# Reshaping a nanobody for a MarR-type protein

The target is an HTH marR-type domain-containing protein from Actinomycetes.

Target sequence: MTNTPADEAPRWLDEEERRAWLGLVGIMRRLEQALDTQLRGEGLTHFEYGVMAALSESPQRELRMSALAAYAEGSLSRLSQVVARLERKGYVHRRPDPADGRYTLATLTDEGYAKIVSAAPGHVAEVRRLVFDPLTKAQVRQLGHIGQRILHTIAPDHGDGVHRTDPSR

Starting nanobody, numbered sequentially along its chain: QVQLQESGGGLVQAGGSLRLSCAASGSISSVSTMGWYRQAPGKQRELVAVIIVGGTSYADSVKGRFTISRDNAKNTVYLQMDSLRPEDTAVYYCNARGFFRLGPPYWGQGTQVTVSS

Here is the predicted structure of the unmutated complex.
Amino acid sequence: MTNTPADEAPRWLDEEERRAWLGLVGIMRRLEQALDTQLRGEGLTHFEYGVMAALSESPQRELRMSALAAYAEGSLSRLSQVVARLERKGYVHRRPDPADGRYTLATLTDEGYAKIVSAAPGHVAEVRRLVFDPLTKAQVRQLGHIGQRILHTIAPDHGDGVHRTDPSR
Amino acid sequence: QVQLQESGGGLVQAGGSLRLSCAASGSISSVSTMGWYRQAPGKQRELVAVIIVGGTSYADSVKGRFTISRDNAKNTVYLQMDSLRPEDTAVYYCNARGFFRLGPPYWGQGTQVTVSS
Repeated sequence: MTNTPADEAPRWLDEEERRAWLGLVGIMRRLEQALDTQLRGEGLTHFEYGVMAALSESPQRELRMSALAAYAEGSLSRLSQVVARLERKGYVHRRPDPADGRYTLATLTDEGYAKIVSAAPGHVAEVRRLVFDPLTKAQVRQLGHIGQRILHTIAPDHGDGVHRTDPSR
Repeated sequence: QVQLQESGGGLVQAGGSLRLSCAASGSISSVSTMGWYRQAPGKQRELVAVIIVGGTSYADSVKGRFTISRDNAKNTVYLQMDSLRPEDTAVYYCNARGFFRLGPPYWGQGTQVTVSS
């Protein structure tokens, strides 16, 4: 960018855009903490909840660590640390994949399954209270559209944990 | 609302193959997990296979014989069933769930698979 007067005028956000941006940033800064706070009463973080939820919906309550990382929108390193905590709590167990020892499987224990099933209704109620109860039905629909459009710009083919592999890529 | 329609069931001899299809329609952008359950007469329904954004998983009883896959363009999930045994005889149900167990599961109507000796 040059420093001539004509080149120094960025496309500033207008007042309505700045107000919307402030709302978005406020949500980004506070929503995860609020969800963690609710789940702390269950002895879980929000990330741990997501890991257990994915496992609970799988055959044998089991997935490869790479699949879990993609689902939970986290790195394999972060996931490994979280799973180690879940193991110490008795909710998850890890073992080498017997079909291919290069991969690690994570399995939800019976205690972990009971925990996620019991925690889910309260978590749903909190998501509803924090986000959806304040909104009209029209606002909920627009929020869905807004989210899809913005996420497509940020992560068009490789979202941060909700990835879909397309053979034609 | 998510609607699921299964097809591909039928009668097959032991050792044979079938391919089940499940076409999803409606509010499918909220679906994170699709899978197949089966229920044999007098038995409880059991999870057979699941496909999620990060991969697939199978019940031990079908590993190596069944393959779940997805055609994103058609919003259709398939269950390729090879080396079928009489024990695989059941009604097979397609299932869909949203992220993080935030909503109820959706079920198809079921398709009968019968494996004869």

Every structure here, and every gain, loss or tie, is a computational estimate rather than a measurement.

## The CDR3 loop

Would the binder hold on more firmly with R to F at position 101? No, the prediction is a looser hold. R101 rests against the target's A53 and hydrogen-bonds to its S56. A phenyl ring cannot make that bond, which may be why the mutant cannot be placed reliably.

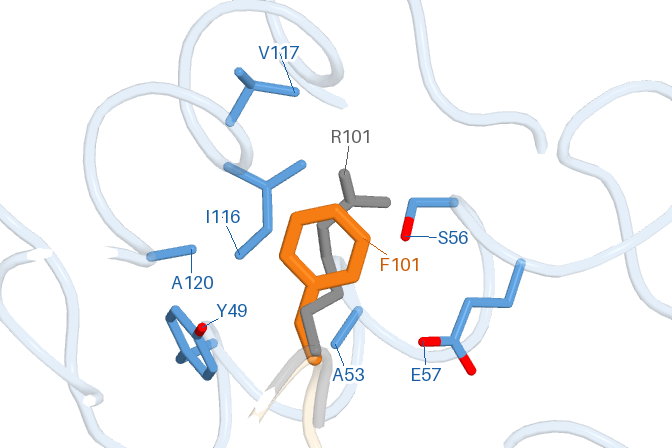
R to F at position 101 near target A53 and S56, with the old side chain gray, the new one orange and target residues blue. Only one of the repeated predictions is pictured each time, with dashes for its possible hydrogen bonds; the text counts only contacts that most of the models share.

Does F to Y at position 100 strengthen binding? No, predicted binding roughly matches the start. The backbone bond to target Y49 and the packing against G50 survive, and new packing on Y49 may offset the lost contacts with target Y71.

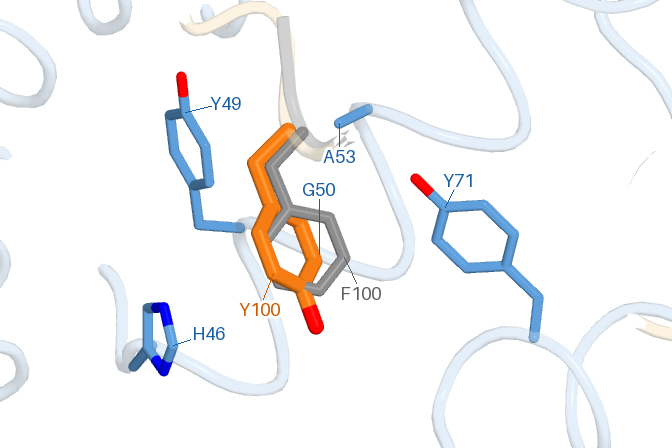
F to Y at position 100, beside target Y49, G50 and Y71.

Should we expect weaker binding from F to R at position 99? No, much better binding is expected. Phenylalanine only leans on target Y71. Arginine keeps that contact, hydrogen-bonds to the Y71 backbone and forms a salt bridge with target E73, so a long, positive side chain seems to suit this acidic spot. Binder D60 also gains a backbone bond to target Q60. This mutant becomes the best design so far.

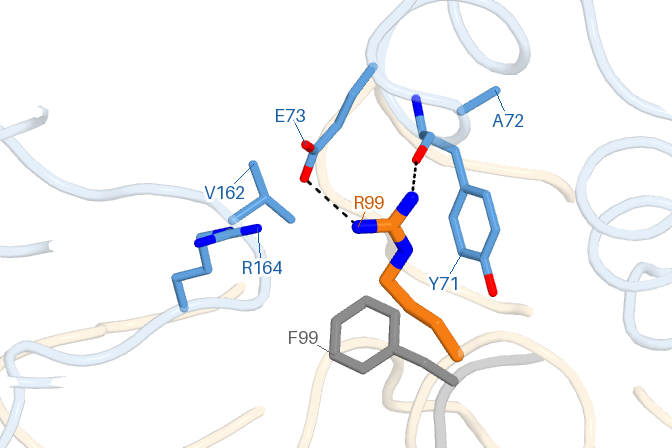
F to R at position 99, beside target Y71 and E73.

## The loops around the target's Y71 and E57

Would the grip tighten with I to L at position 52, G to D at position 54 and R to F at position 99? No, it is predicted to loosen greatly. No dependable pose emerges to show whether position 52 still reaches target L63. Giving up the R99 salt bridge probably contributes, though the other swaps may hurt too.

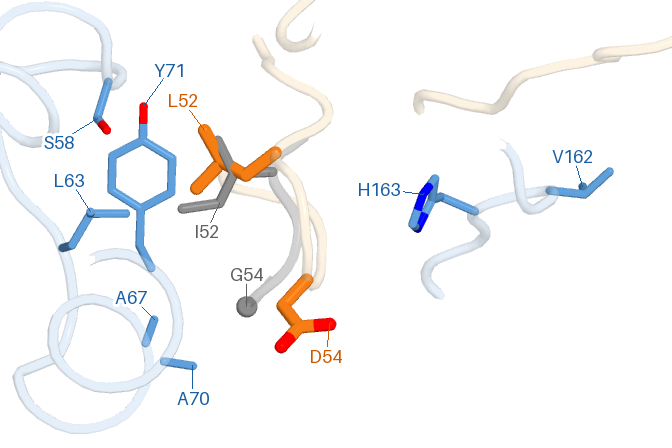
I to L at position 52 and G to D at position 54, near target L63, A67 and A70.

Does T to V at position 33 improve binding? No, computed binding weakens. Both residues only graze target Y71, and binder V50 gains a contact with target S58, so the contacts leave the loss unexplained.

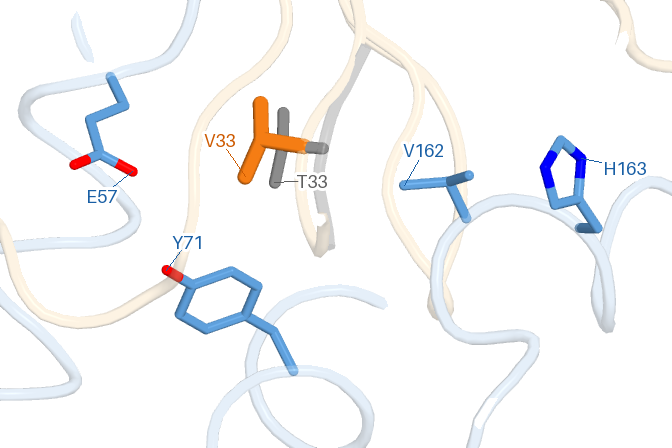
T to V at position 33, near target E57 and Y71.

Would G to I at position 54 with G to N at position 55 weaken binding? No, comparable binding is expected. The binder shifts and gains hydrogen bonds, including one from the I54 backbone to target R164. Losses elsewhere, such as the salt bridge from R97 to target E57, appear to cancel the benefit.

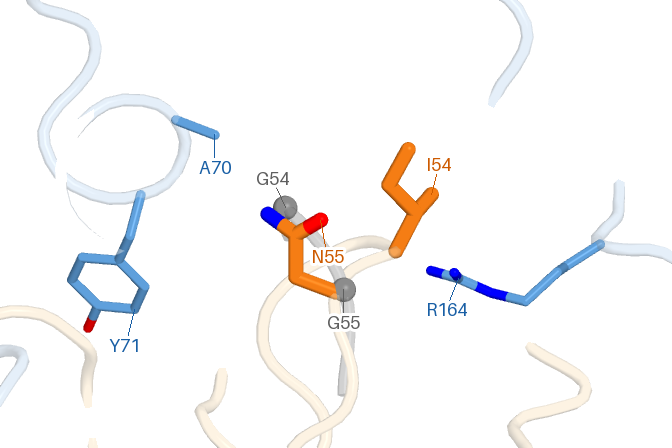
G to I at position 54 and G to N at position 55, near target Y71 and R164, with the old binder laid onto the new pose.

Would the hold be firmer with M to H at position 34, G to N at position 98 and R to Y at position 101? No, it is predicted to be far weaker, and the binder's placement becomes uncertain. Of the replaced residues, only R101 engages the target closely, through A53, S56 and a salt bridge to E57. That makes its loss a suspect, although the swaps cannot be separated.

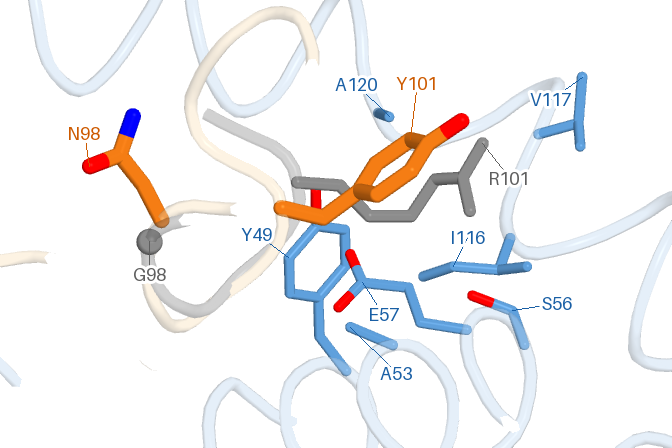
R to Y at position 101 and G to N at position 98, near target A53, S56 and E57.

Does G to F at position 55 bring stronger binding? No, modelled binding stays level. Glycine makes no lasting contact, while the ring settles against target L63, A67 and Y71. But the binder moves and its I52 leaves L63, perhaps trading one hydrophobic contact for another.

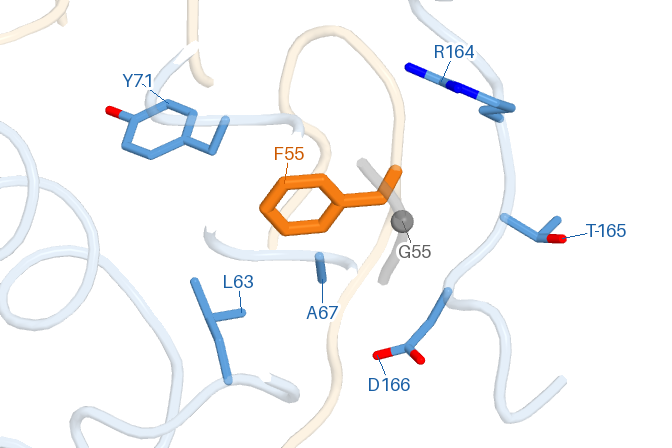
G to F at position 55, beside target L63, A67 and Y71.

Should R to L at position 99 cost affinity? Yes, a large drop is predicted. Leucine still touches target Y71 but can neither hydrogen-bond to its backbone nor pair with target E73. As with phenylalanine, hydrophobic packing seems a poor substitute for those polar links.

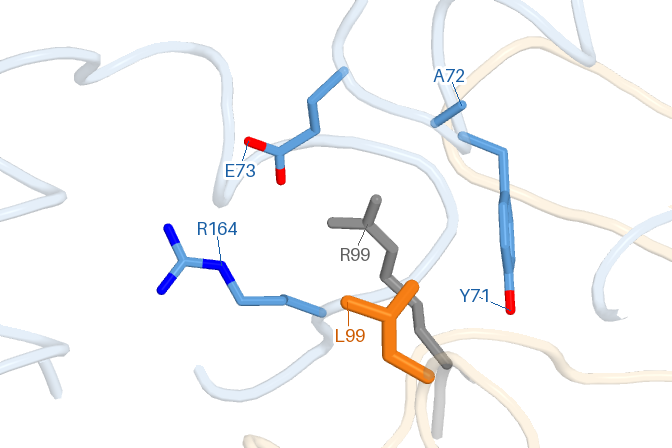
R to L at position 99, beside target Y71 and E73.

Would the binder hold tighter with V to A at position 53 and G to F at position 55? Yes, tighter binding is predicted, making this the best design so far. Valine only brushes the target, whereas alanine sits against its A70 and Y71, and F55 reaches its A67, A70 and D166. Since F55 alone is neutral, the smaller neighbour may help the loop seat the ring, though alanine is untested by itself.

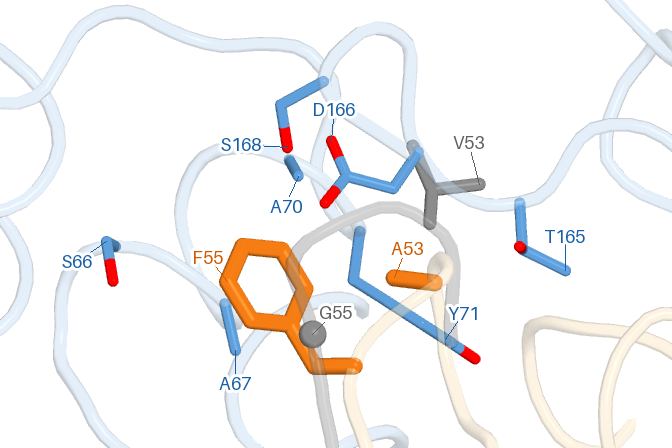
V to A at position 53 and G to F at position 55, near target A67, A70, Y71 and D166.

## Across CDR2 and CDR3

Does binding strengthen with Y to W at position 58, R to Q at position 99 and R to Y at position 101? No, predicted binding falls sharply. W58 finds new packing on target D166 and P167. However, Q99 loses the salt bridge to target E73 despite keeping the Y71 contacts, and Y101 loses the bond to target S56. The extra aromatic surface apparently cannot compensate.

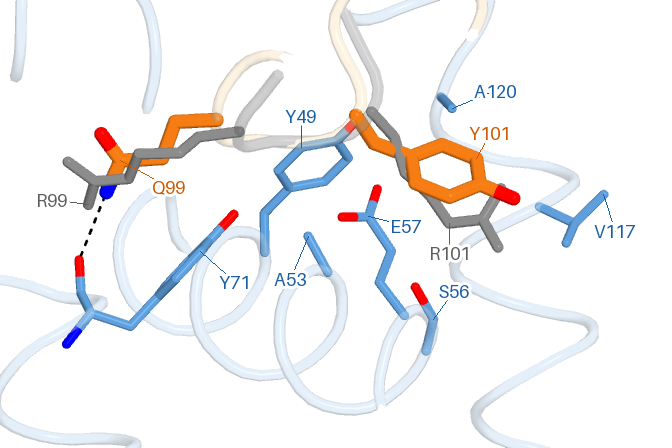
R to Y at position 101 and R to Q at position 99, near target S56, E57 and Y71.

Would we expect a weaker binder from F to S at position 55 and R to G at position 101? Yes, a far weaker one is predicted. Serine keeps only target A67 among the ring's partners, and glycine has no side chain to reach target S56. Binder F100 also loses contacts with target Y49 and G50, suggesting that the disturbance spreads along CDR3.

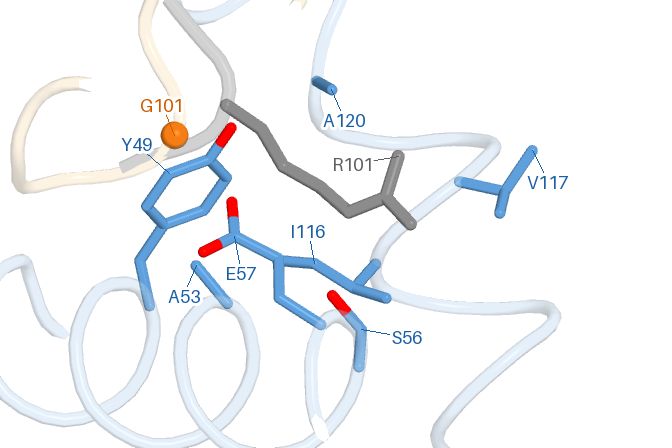
R to G at position 101, near target Y49, A53 and S56.

Would G to Y at position 54 with L to A at position 102 give a firmer grip? No, the computed grip is much weaker, with no trustworthy pose. G54 hardly meets the target, while L102 lies against its V124. Replacing a flexible glycine could strain CDR2, and shortening leucine could remove useful packing, but neither effect is isolated.

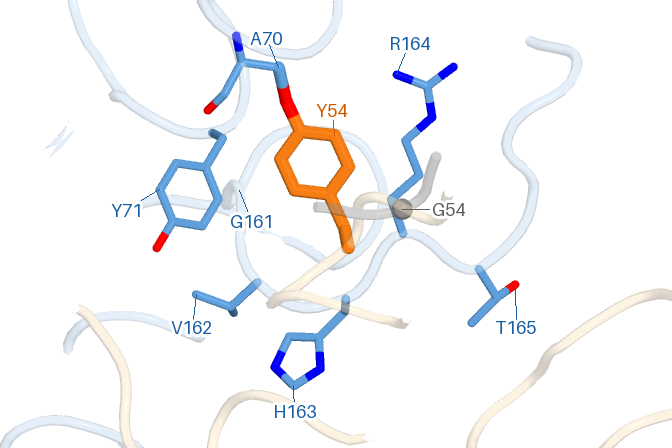
G to Y at position 54, near target A70, Y71 and T165.

Does F to S at position 55 with R to K at position 97 improve affinity? No, modelled affinity drops steeply. The binder shifts, and serine merely skims target A67 where the ring had packed. Lysine still touches target E57 but, despite its positive charge, lacks arginine's salt bridge. Either loss could matter.

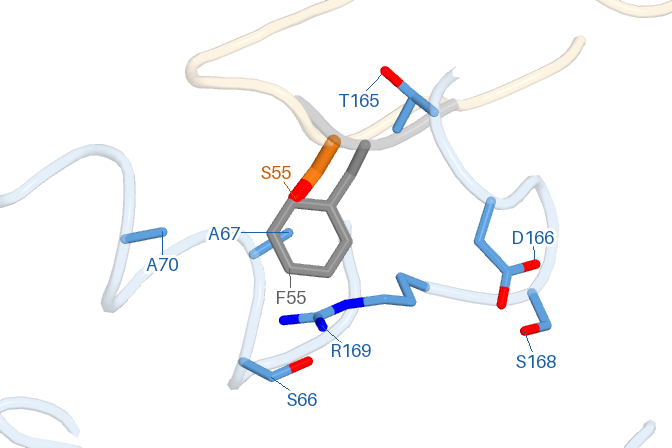
F to S at position 55, near target A67, A70 and D166.

## CDR1 and its neighbouring loops

Should binding suffer from S to P at position 29, T to V at position 33 and A to S at position 53? No, it is expected to stay about the same. Position 29 remains off the interface and 33 at its edge. As the pose shifts, residue 53 trades target A70 and Y71 for D160, and binder D60 gains contacts with target Q60. These changes may offset V33, which was unfavorable alone.

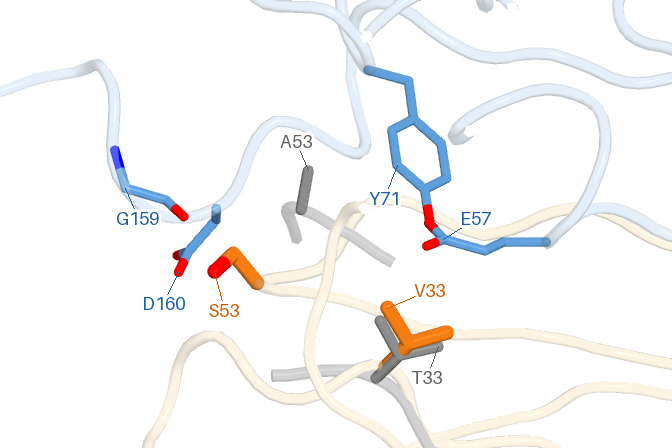
A to S at position 53 and T to V at position 33, near target Y71 and D160, with the old binder laid onto the new pose.

Would the hold be firmer with S to Y at position 32, I to Y at position 52 and R to Q at position 97? Yes, a firmer hold is predicted, and this becomes the best design so far. Y32 makes no steady contact, Y52 keeps only target Y71 among isoleucine's partners, and Q97 touches target E57 without the salt bridge. The benefit may come from a shift in pose, in which binder T33 hydrogen-bonds to target Y71 and F55 meets target L63 and Y71. No single swap can take the credit.

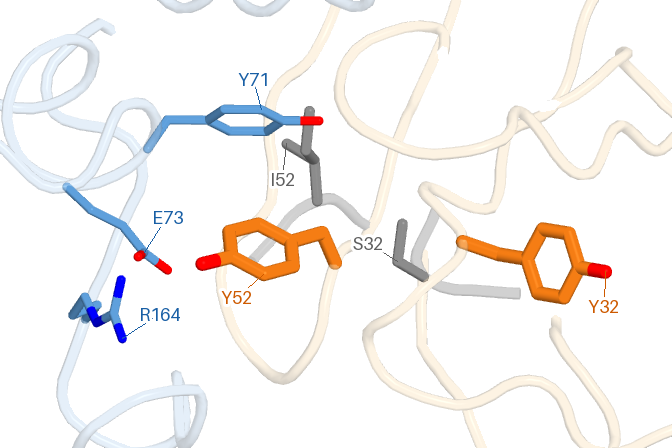
I to Y at position 52 and S to Y at position 32, near target Y71 and E73, with the old binder laid onto the new pose.

Does G to K at position 98 bring stronger binding? No, predicted binding weakens greatly. Like glycine, lysine only grazes target E57, despite their opposite charges, and binder Q97 loses its contact there. The loop may need glycine's small size or flexibility.

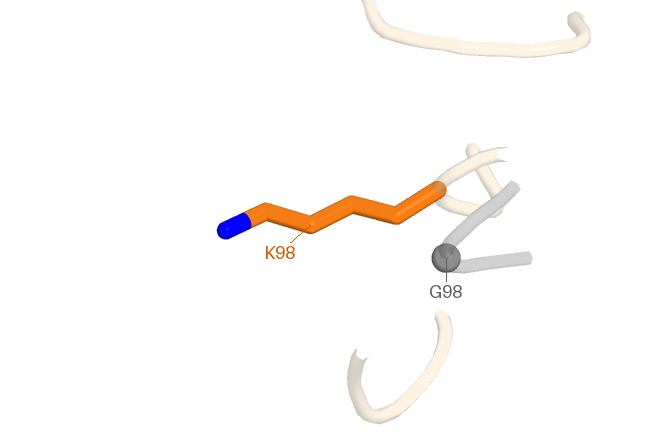
G to K at position 98, with no target residue close enough to draw.

Would we anticipate weaker binding from A to K at position 59 and L to W at position 102? Yes, much weaker binding is expected. A59 lightly touches target P59 and Q60, as L102 does target H123 and V124. Larger side chains may not fit, but without a reliable pose that remains a guess.

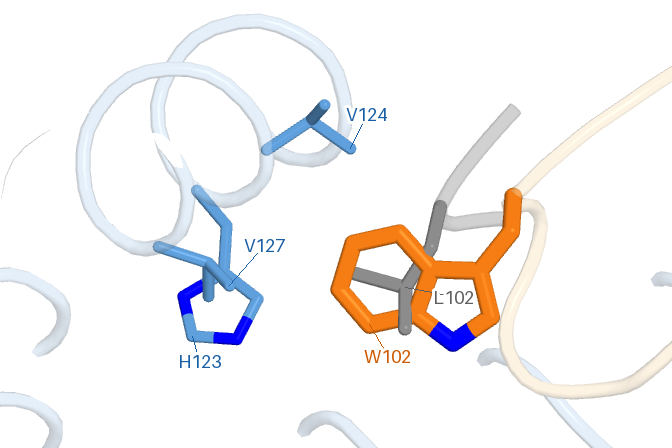
L to W at position 102, near target H123, V124 and V127.

## What this target wants from a binder

The best design overall carries Y32, Y52, A53, F55, Q97 and R99. It has a confidently modelled interface and is predicted to bind far better than the start.

Final sequence: QVQLQESGGGLVQAGGSLRLSCAASGSISSVYTMGWYRQAPGKQRELVAVIYAGFTSYADSVKGRFTISRDNAKNTVYLQMDSLRPEDTAVYYCNAQGRFRLGPPYWGQGTQVTVSS

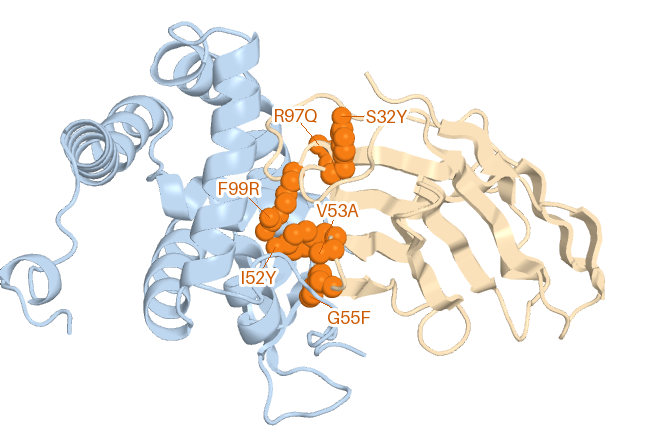
The final complex, with the target pale blue, the binder pale orange and side chains that differ from the start as orange spheres.

Most clearly, the predictions favor arginine at binder position 99, bridging the target's Y71 and E73, and at 101, bonding to its S56. Between them, position 100 accepts either phenylalanine or tyrosine against the target helix bearing Y49 and G50.

In CDR2, they favor a small residue at 53 paired with an aromatic ring at 55, which covers target L63, A67 and Y71. Binder T33 offers Y71 a hydrogen bond, while Y32, Y52 and Q97 are supported only as a group. Binder L47, V50 and S57 surround target P59, though no swap tests them.

The predictions argue against hydrophobic replacements at 99, losing arginine at 101 and putting lysine at 98. Serine at 55 and resizing L102 also look risky, although that evidence comes only from combined swaps.